The target was the sugar transporter subunit IIA from *Vagococcus fluvialis*, a part of the bacterial phosphotransferase system, which couples sugar uptake to phosphorylation. The sequence used may be one domain of the full protein. The binder was a nanobody of 113 residues, a single antibody domain that reaches its target mainly through three loops, CDR1 to CDR3. Numbering ran sequentially along each chain as shown.

Target sequence: MEIPTMTTQEEVVETEVVTESAHVSFDISSVATGTLIPIEEVEDDVFSQKMMGEGFAVNPDENKEVVSPVSGVVTSVFPSLHAIGLETAEGLEVLVHMGLDTVQMKEKAFDVKVAVGETVEQGQLLAHANWDLVVSENKGTTIVVVFTNSQKTESFTLNHTGAVNLGDKVGTIKM

Starting nanobody sequence: QVQLQESGGGLVQAGGSLRLSCAASGNISDIPVVGWYRQAPGKEREFVAAINVFGKTLYADSVKGRFTISRDNAKNTVYLQMNSLKPEDTAVYYCASDPRSYWGQGTQVTVSS

The site on the target mixed greasy and acidic surface. Val46, Phe47, Met51, Met52, Phe78 and Pro79 offered nonpolar side chains, while Asp44, Asp45, Glu93 and Asp101 brought negative charge. Every structure and every effect on binding noted here was computed by a prediction model; none was measured at the bench. The starting nanobody served as the first "best design so far", and each mutant was compared with whichever design held that place.

The first mutant carried N52D, in CDR2. The binder's Asn52 lay against the target's Met51 and its side chain hydrogen-bonded to the backbone of that residue. Adding N52D to the binder was predicted to make binding weaker, so Asn52 stayed. The modelled pose shifted, and Asp52 rested on Met52 instead. Losing the hydrogen bond to Met51 probably contributed.

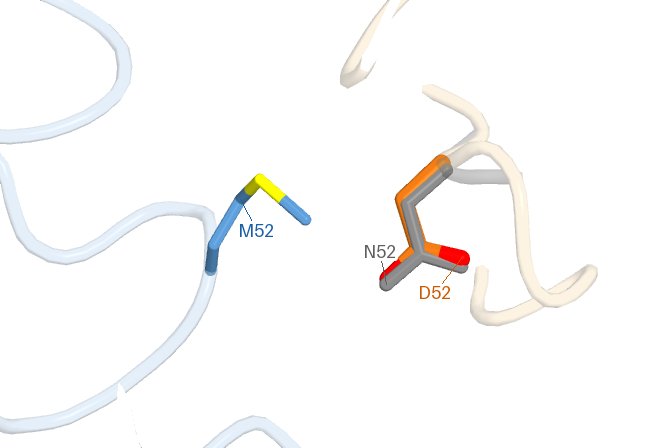
Close-up of N52D, with the old binder laid onto the new pose: old side chain gray, new one orange, and the target's Met52 blue. Throughout, dashed lines are the polar contacts of just the one model drawn; the text follows the consensus of the predictions, so the two can differ.

Next came V53R, also in CDR2. Val53 had made no steady contact with the target. So, the V53R mutant versus the best design so far: the mutant was predicted to bind tighter, and it was carried forward. Arg53 formed a salt bridge with the target's Glu93 and a side-chain hydrogen bond to the backbone of Thr148, although the binder's Ser101 and Tyr102 lost their packing on Phe78. A positive charge facing an acidic residue was the likely gain.

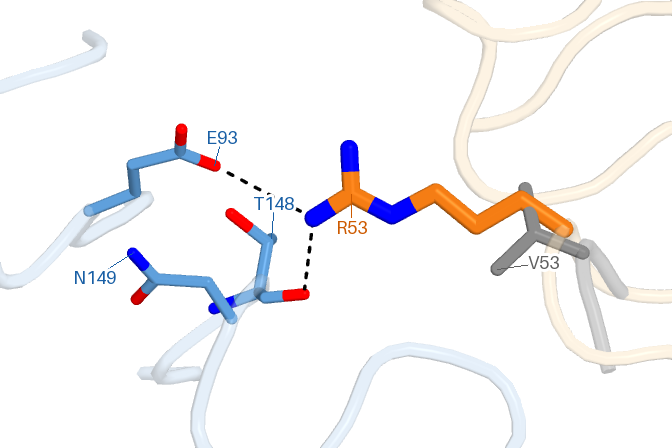
Close-up of V53R with the target's Glu93, Thr148 and Asn149.

The third mutant tested Y102V, in CDR3, where Tyr102 packed on the target's Pro79. Y102V probably made little or no difference to binding, by the model's estimate, and the best design so far was kept. Val102 had no steady contact of its own, and the binder's Ser101 lost a hydrogen bond to His82. Arg100 of the binder, however, gained a salt bridge with Asp101, which may have offset those losses.

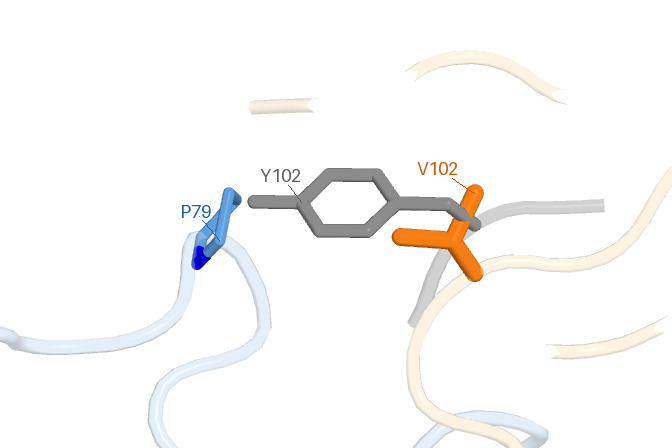
Close-up of Y102V with the target's Pro79.

V33R followed, in CDR1. Val33 sat among the target's Val46, Met51 and Met52, a wholly nonpolar set of neighbours. After V33R, the predicted affinity for the target was far lower, and the substitution was dropped. The model could not settle on a dependable placement for the mutant, so no new contacts could be read. A long, charged side chain was probably a poor match for that greasy pocket.

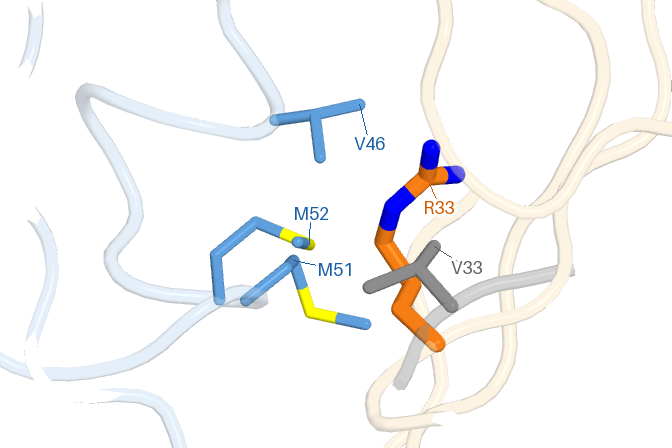
Close-up of V33R with the target's Val46, Met51 and Met52.

Attention then moved to Ser101 in CDR3, which hydrogen-bonded to the target's His82. The substitution was S101W. Adding it to the binder was expected to make binding weaker, and Ser101 was retained. Trp101 packed on Phe78 but the hydrogen bond to His82 was gone. On paper one contact replaced another, and the contacts alone did not explain the drop.

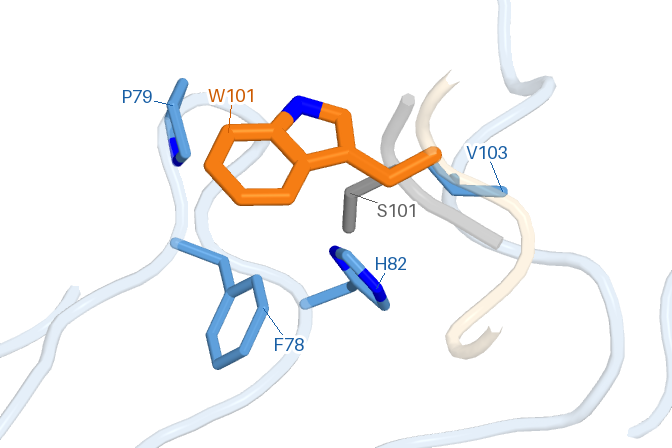
Close-up of S101W with the target's Phe78, Pro79, His82 and Val103.

The same position was tried with S101R, again replacing the serine that bonded to His82. So, the S101R mutant versus the best design so far: the two were predicted to bind about the same, and the existing design stayed in place. Arg101 also packed on Phe78 and also lost the bond to His82. Since arginine paid the same price as tryptophan without the same penalty, neither that hydrogen bond nor added size could by itself account for the tryptophan result.

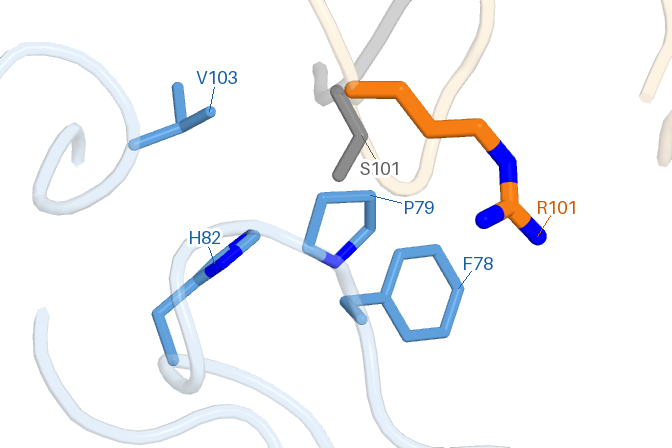
Close-up of S101R with the target's Phe78, Pro79, His82 and Val103.

R53I returned to CDR2 and replaced the arginine that held the salt bridge with Glu93 and the hydrogen bond to the backbone of Thr148. R53I probably impaired binding, according to the prediction, and Arg53 was kept. Ile53 made no steady contact with the target. A nonpolar side chain can supply neither the charge nor the hydrogen bond, which fits the earlier result at this position.

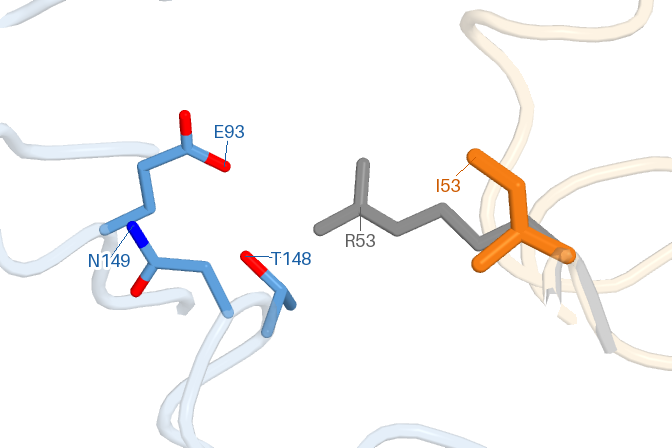
Close-up of R53I with the target's Glu93, Thr148 and Asn149.

N52F was the second substitution at Asn52, whose side chain still packed on Met51 and hydrogen-bonded to its backbone. After N52F, the modelled affinity for the target was far lower, and the mutant was set aside. No trustworthy pose emerged, so the fate of the phenylalanine could not be described. Its side chain cannot form the hydrogen bond that asparagine made, and it is also bulkier; either could have hurt.

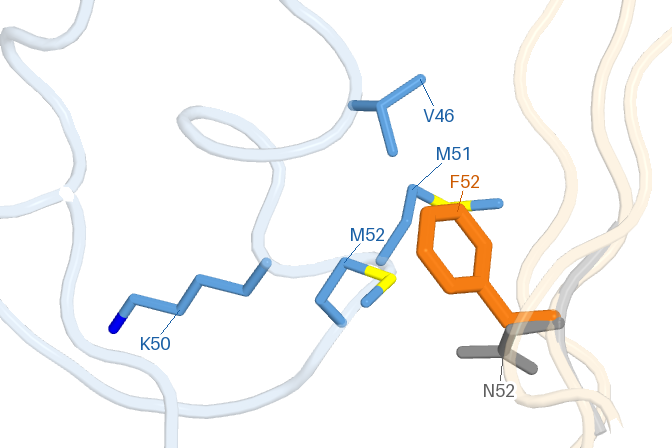
Close-up of N52F, laid onto the earlier design's pose, with the target's Val46, Lys50, Met51 and Met52.

The next mutant was A50V, at the start of the CDR2 region. Ala50 only grazed the target's Met51. Adding A50V to the binder was predicted to make binding weaker, and alanine was kept. Val50 did gain packing on Val46, but the binder's Ser101 lost its hydrogen bond to His82. The extra bulk may have been awkward in a tight spot, even though it found a nonpolar neighbour.

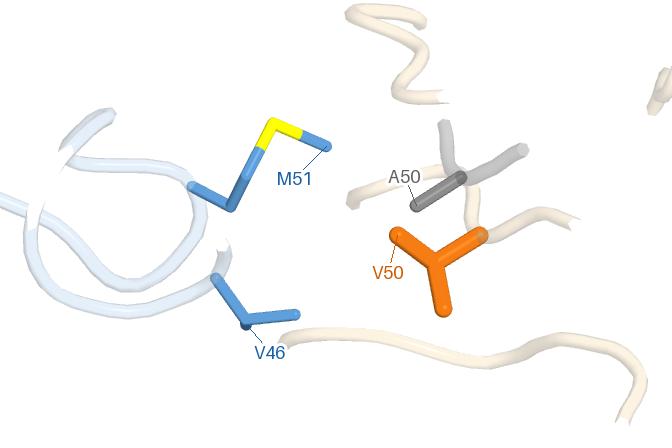
Close-up of A50V with the target's Val46 and Met51.

A50Y put a much larger, aromatic side chain at the same place, where alanine had made only that slight touch on Met51. So, the A50Y mutant versus the best design so far: the mutant was predicted to bind far weaker, and it went no further. Tyr50 packed on Val46, and the binder's Arg100 even gained a salt bridge with Asp101. Those additions did not rescue it, which again suggested crowding.

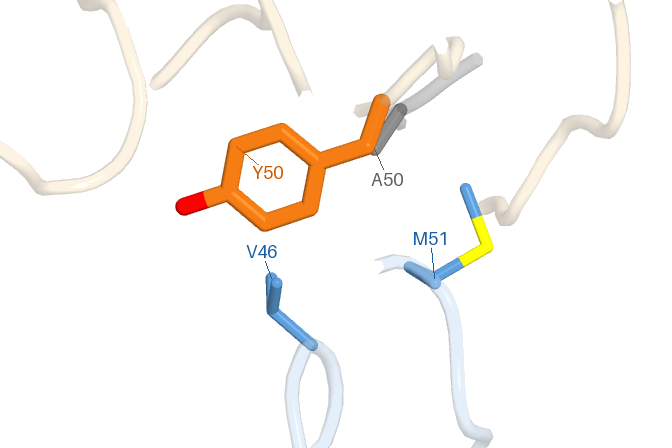
Close-up of A50Y with the target's Val46 and Met51.

L58N changed a CDR2 leucine that packed on the target's Asp45, Val46, Gln49 and Met51. L58N probably impaired binding severely, in the model's estimate, and Leu58 stayed. Asn58 kept its contacts with Gln49 and Met51 but lost those with Asp45 and Val46. The binder's Phe47 newly packed on Asp45 and its Arg100 gained a salt bridge with Asp101, while Ser101 lost its bond to His82. A polar amide was likely ill suited to a place where leucine had offered only nonpolar surface.

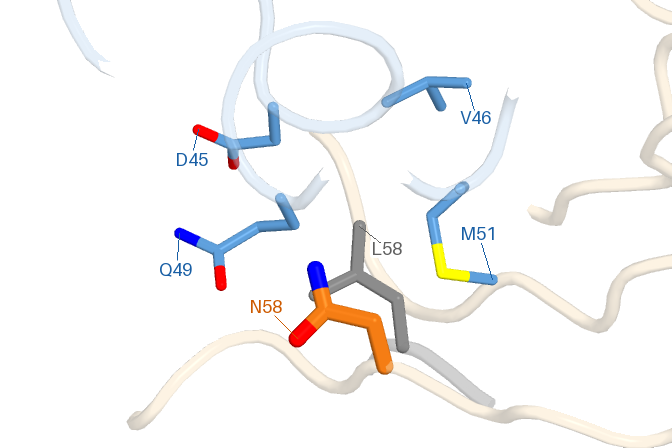
Close-up of L58N with the target's Asp45, Val46, Gln49 and Met51.

In CDR1, P32V replaced a proline that packed on the target's Met52. After P32V, the affinity for the target was predicted to be higher, and the mutant became the best design so far, now with V53R and P32V together. Val32 packed on both Met52 and Thr148, and the binder's Ser101 and Tyr102 regained packing on Phe78. The broader nonpolar contact was a plausible source of the gain.

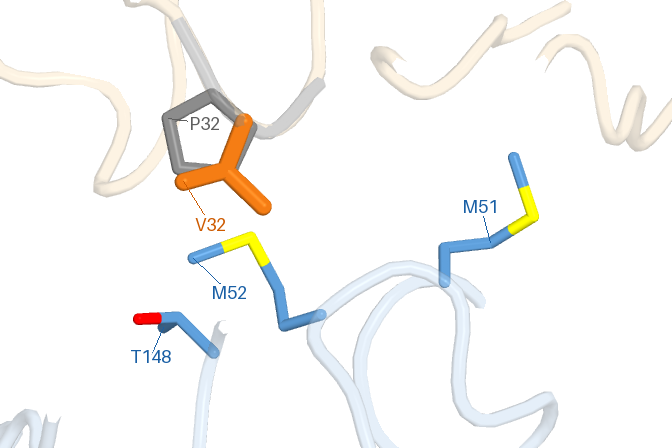
Close-up of P32V with the target's Met51, Met52 and Thr148.

A50H was a third substitution at Ala50, which in this design lightly touched Val46 and Met51. Adding A50H to the binder was expected to make binding far weaker, and alanine held its place. His50 packed on Val46, but losses appeared around it: the binder's Phe47 came off Val46, Leu58 off Asp45, and Ser101 off Phe78. As with valine and tyrosine, a larger side chain here seemed to cost more than its new contact returned.

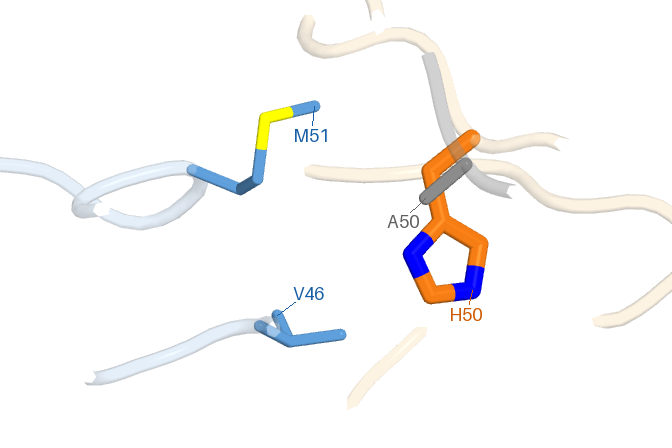
Close-up of A50H with the target's Val46 and Met51.

L58A then trimmed the leucine that packed on Asp45, Gln49 and Met51. So, the L58A mutant versus the best design so far: they were predicted to bind about the same, and leucine was kept. Ala58 still packed on Met51, and the binder's Phe47 gained contact with Asp45, though Tyr102 lost its packing on Phe78 and Pro79. Alanine is small but nonpolar, so polarity, more than lost size, may have been the trouble with asparagine.

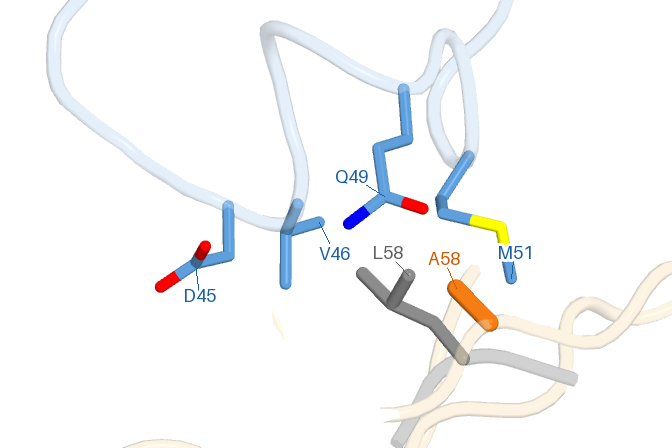
Close-up of L58A with the target's Asp45, Val46, Gln49 and Met51.

K56F, in CDR2, replaced a lysine that packed on Met51 and hydrogen-bonded through its side chain to the backbone of Gln49. K56F probably impaired binding, as modelled, and Lys56 was retained. Phe56 made only a passing touch on Met51. Phenylalanine's side chain has no means of replacing the lost hydrogen bond, which was the simplest explanation.

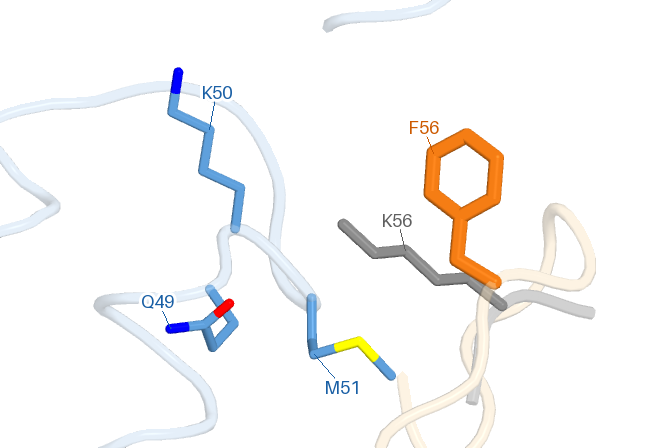
Close-up of K56F with the target's Gln49, Lys50 and Met51.

R100K exchanged one basic residue for another in CDR3, where Arg100 formed salt bridges with the target's Asp44 and Asp101. After R100K, the predicted affinity for the target was higher, and the substitution was carried forward. Lys100 kept both salt bridges. Next to it, the binder's Pro99 gave up Leu95 and His97 and packed on Val46 instead. With the charge pairing unchanged, the contacts offered no clear reason for the improvement.

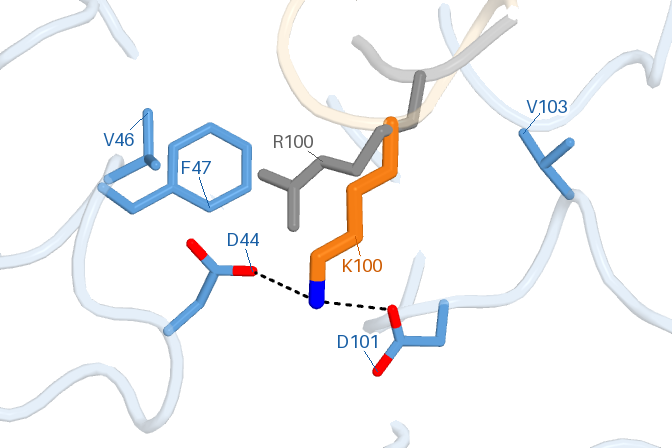
Close-up of R100K with the target's Asp44, Val46, Phe47, Asp101 and Val103.

That mutant, carrying P32V, V53R and R100K, was the overall best, and its predicted binding was far better than that of the starting nanobody.

Best design sequence: QVQLQESGGGLVQAGGSLRLSCAASGNISDIVVVGWYRQAPGKEREFVAAINRFGKTLYADSVKGRFTISRDNAKNTVYLQMNSLKPEDTAVYYCASDPKSYWGQGTQVTVSS

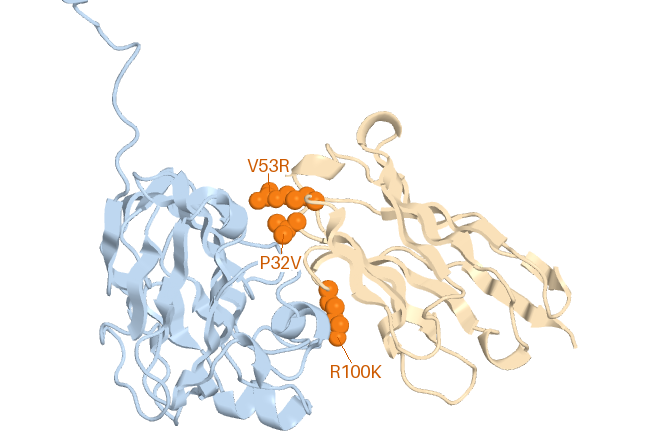
The whole final complex, target pale blue and binder pale orange, with the side chains that differ from the start shown as orange spheres.

Taken together, the predictions favored a binder that matches this site's two characters, greasy and acidic. Against the acidic residues they favored basic side chains: arginine at position 53, facing Glu93, where valine and isoleucine both did worse, and a basic residue at position 100, facing Asp44 and Asp101, with lysine ahead of arginine for reasons the contacts left open.

Around Val46, Met51 and Met52 they favored modest nonpolar side chains. Valine did better than proline at position 32, and Val33 was best left alone, since arginine there was strongly disfavored. Position 58 accepted leucine or alanine but not asparagine. Position 50 wanted alanine: valine, histidine and tyrosine all did worse, the last two by a wide margin.

Two polar residues in CDR2 also appeared to earn their place through side-chain hydrogen bonds to the target's backbone: Asn52 to Met51, where aspartate and phenylalanine both failed to improve matters, and Lys56 to Gln49, where phenylalanine did worse. Near Phe78, Pro79 and His82 the predictions were more forgiving. Position 101 took serine or arginine about equally but not tryptophan, and position 102 took tyrosine or valine. The things to avoid, then, were bulk at position 50, charge at position 33, a polar amide at position 58, and the loss of the basic or hydrogen-bonding side chains at positions 52, 53 and 56.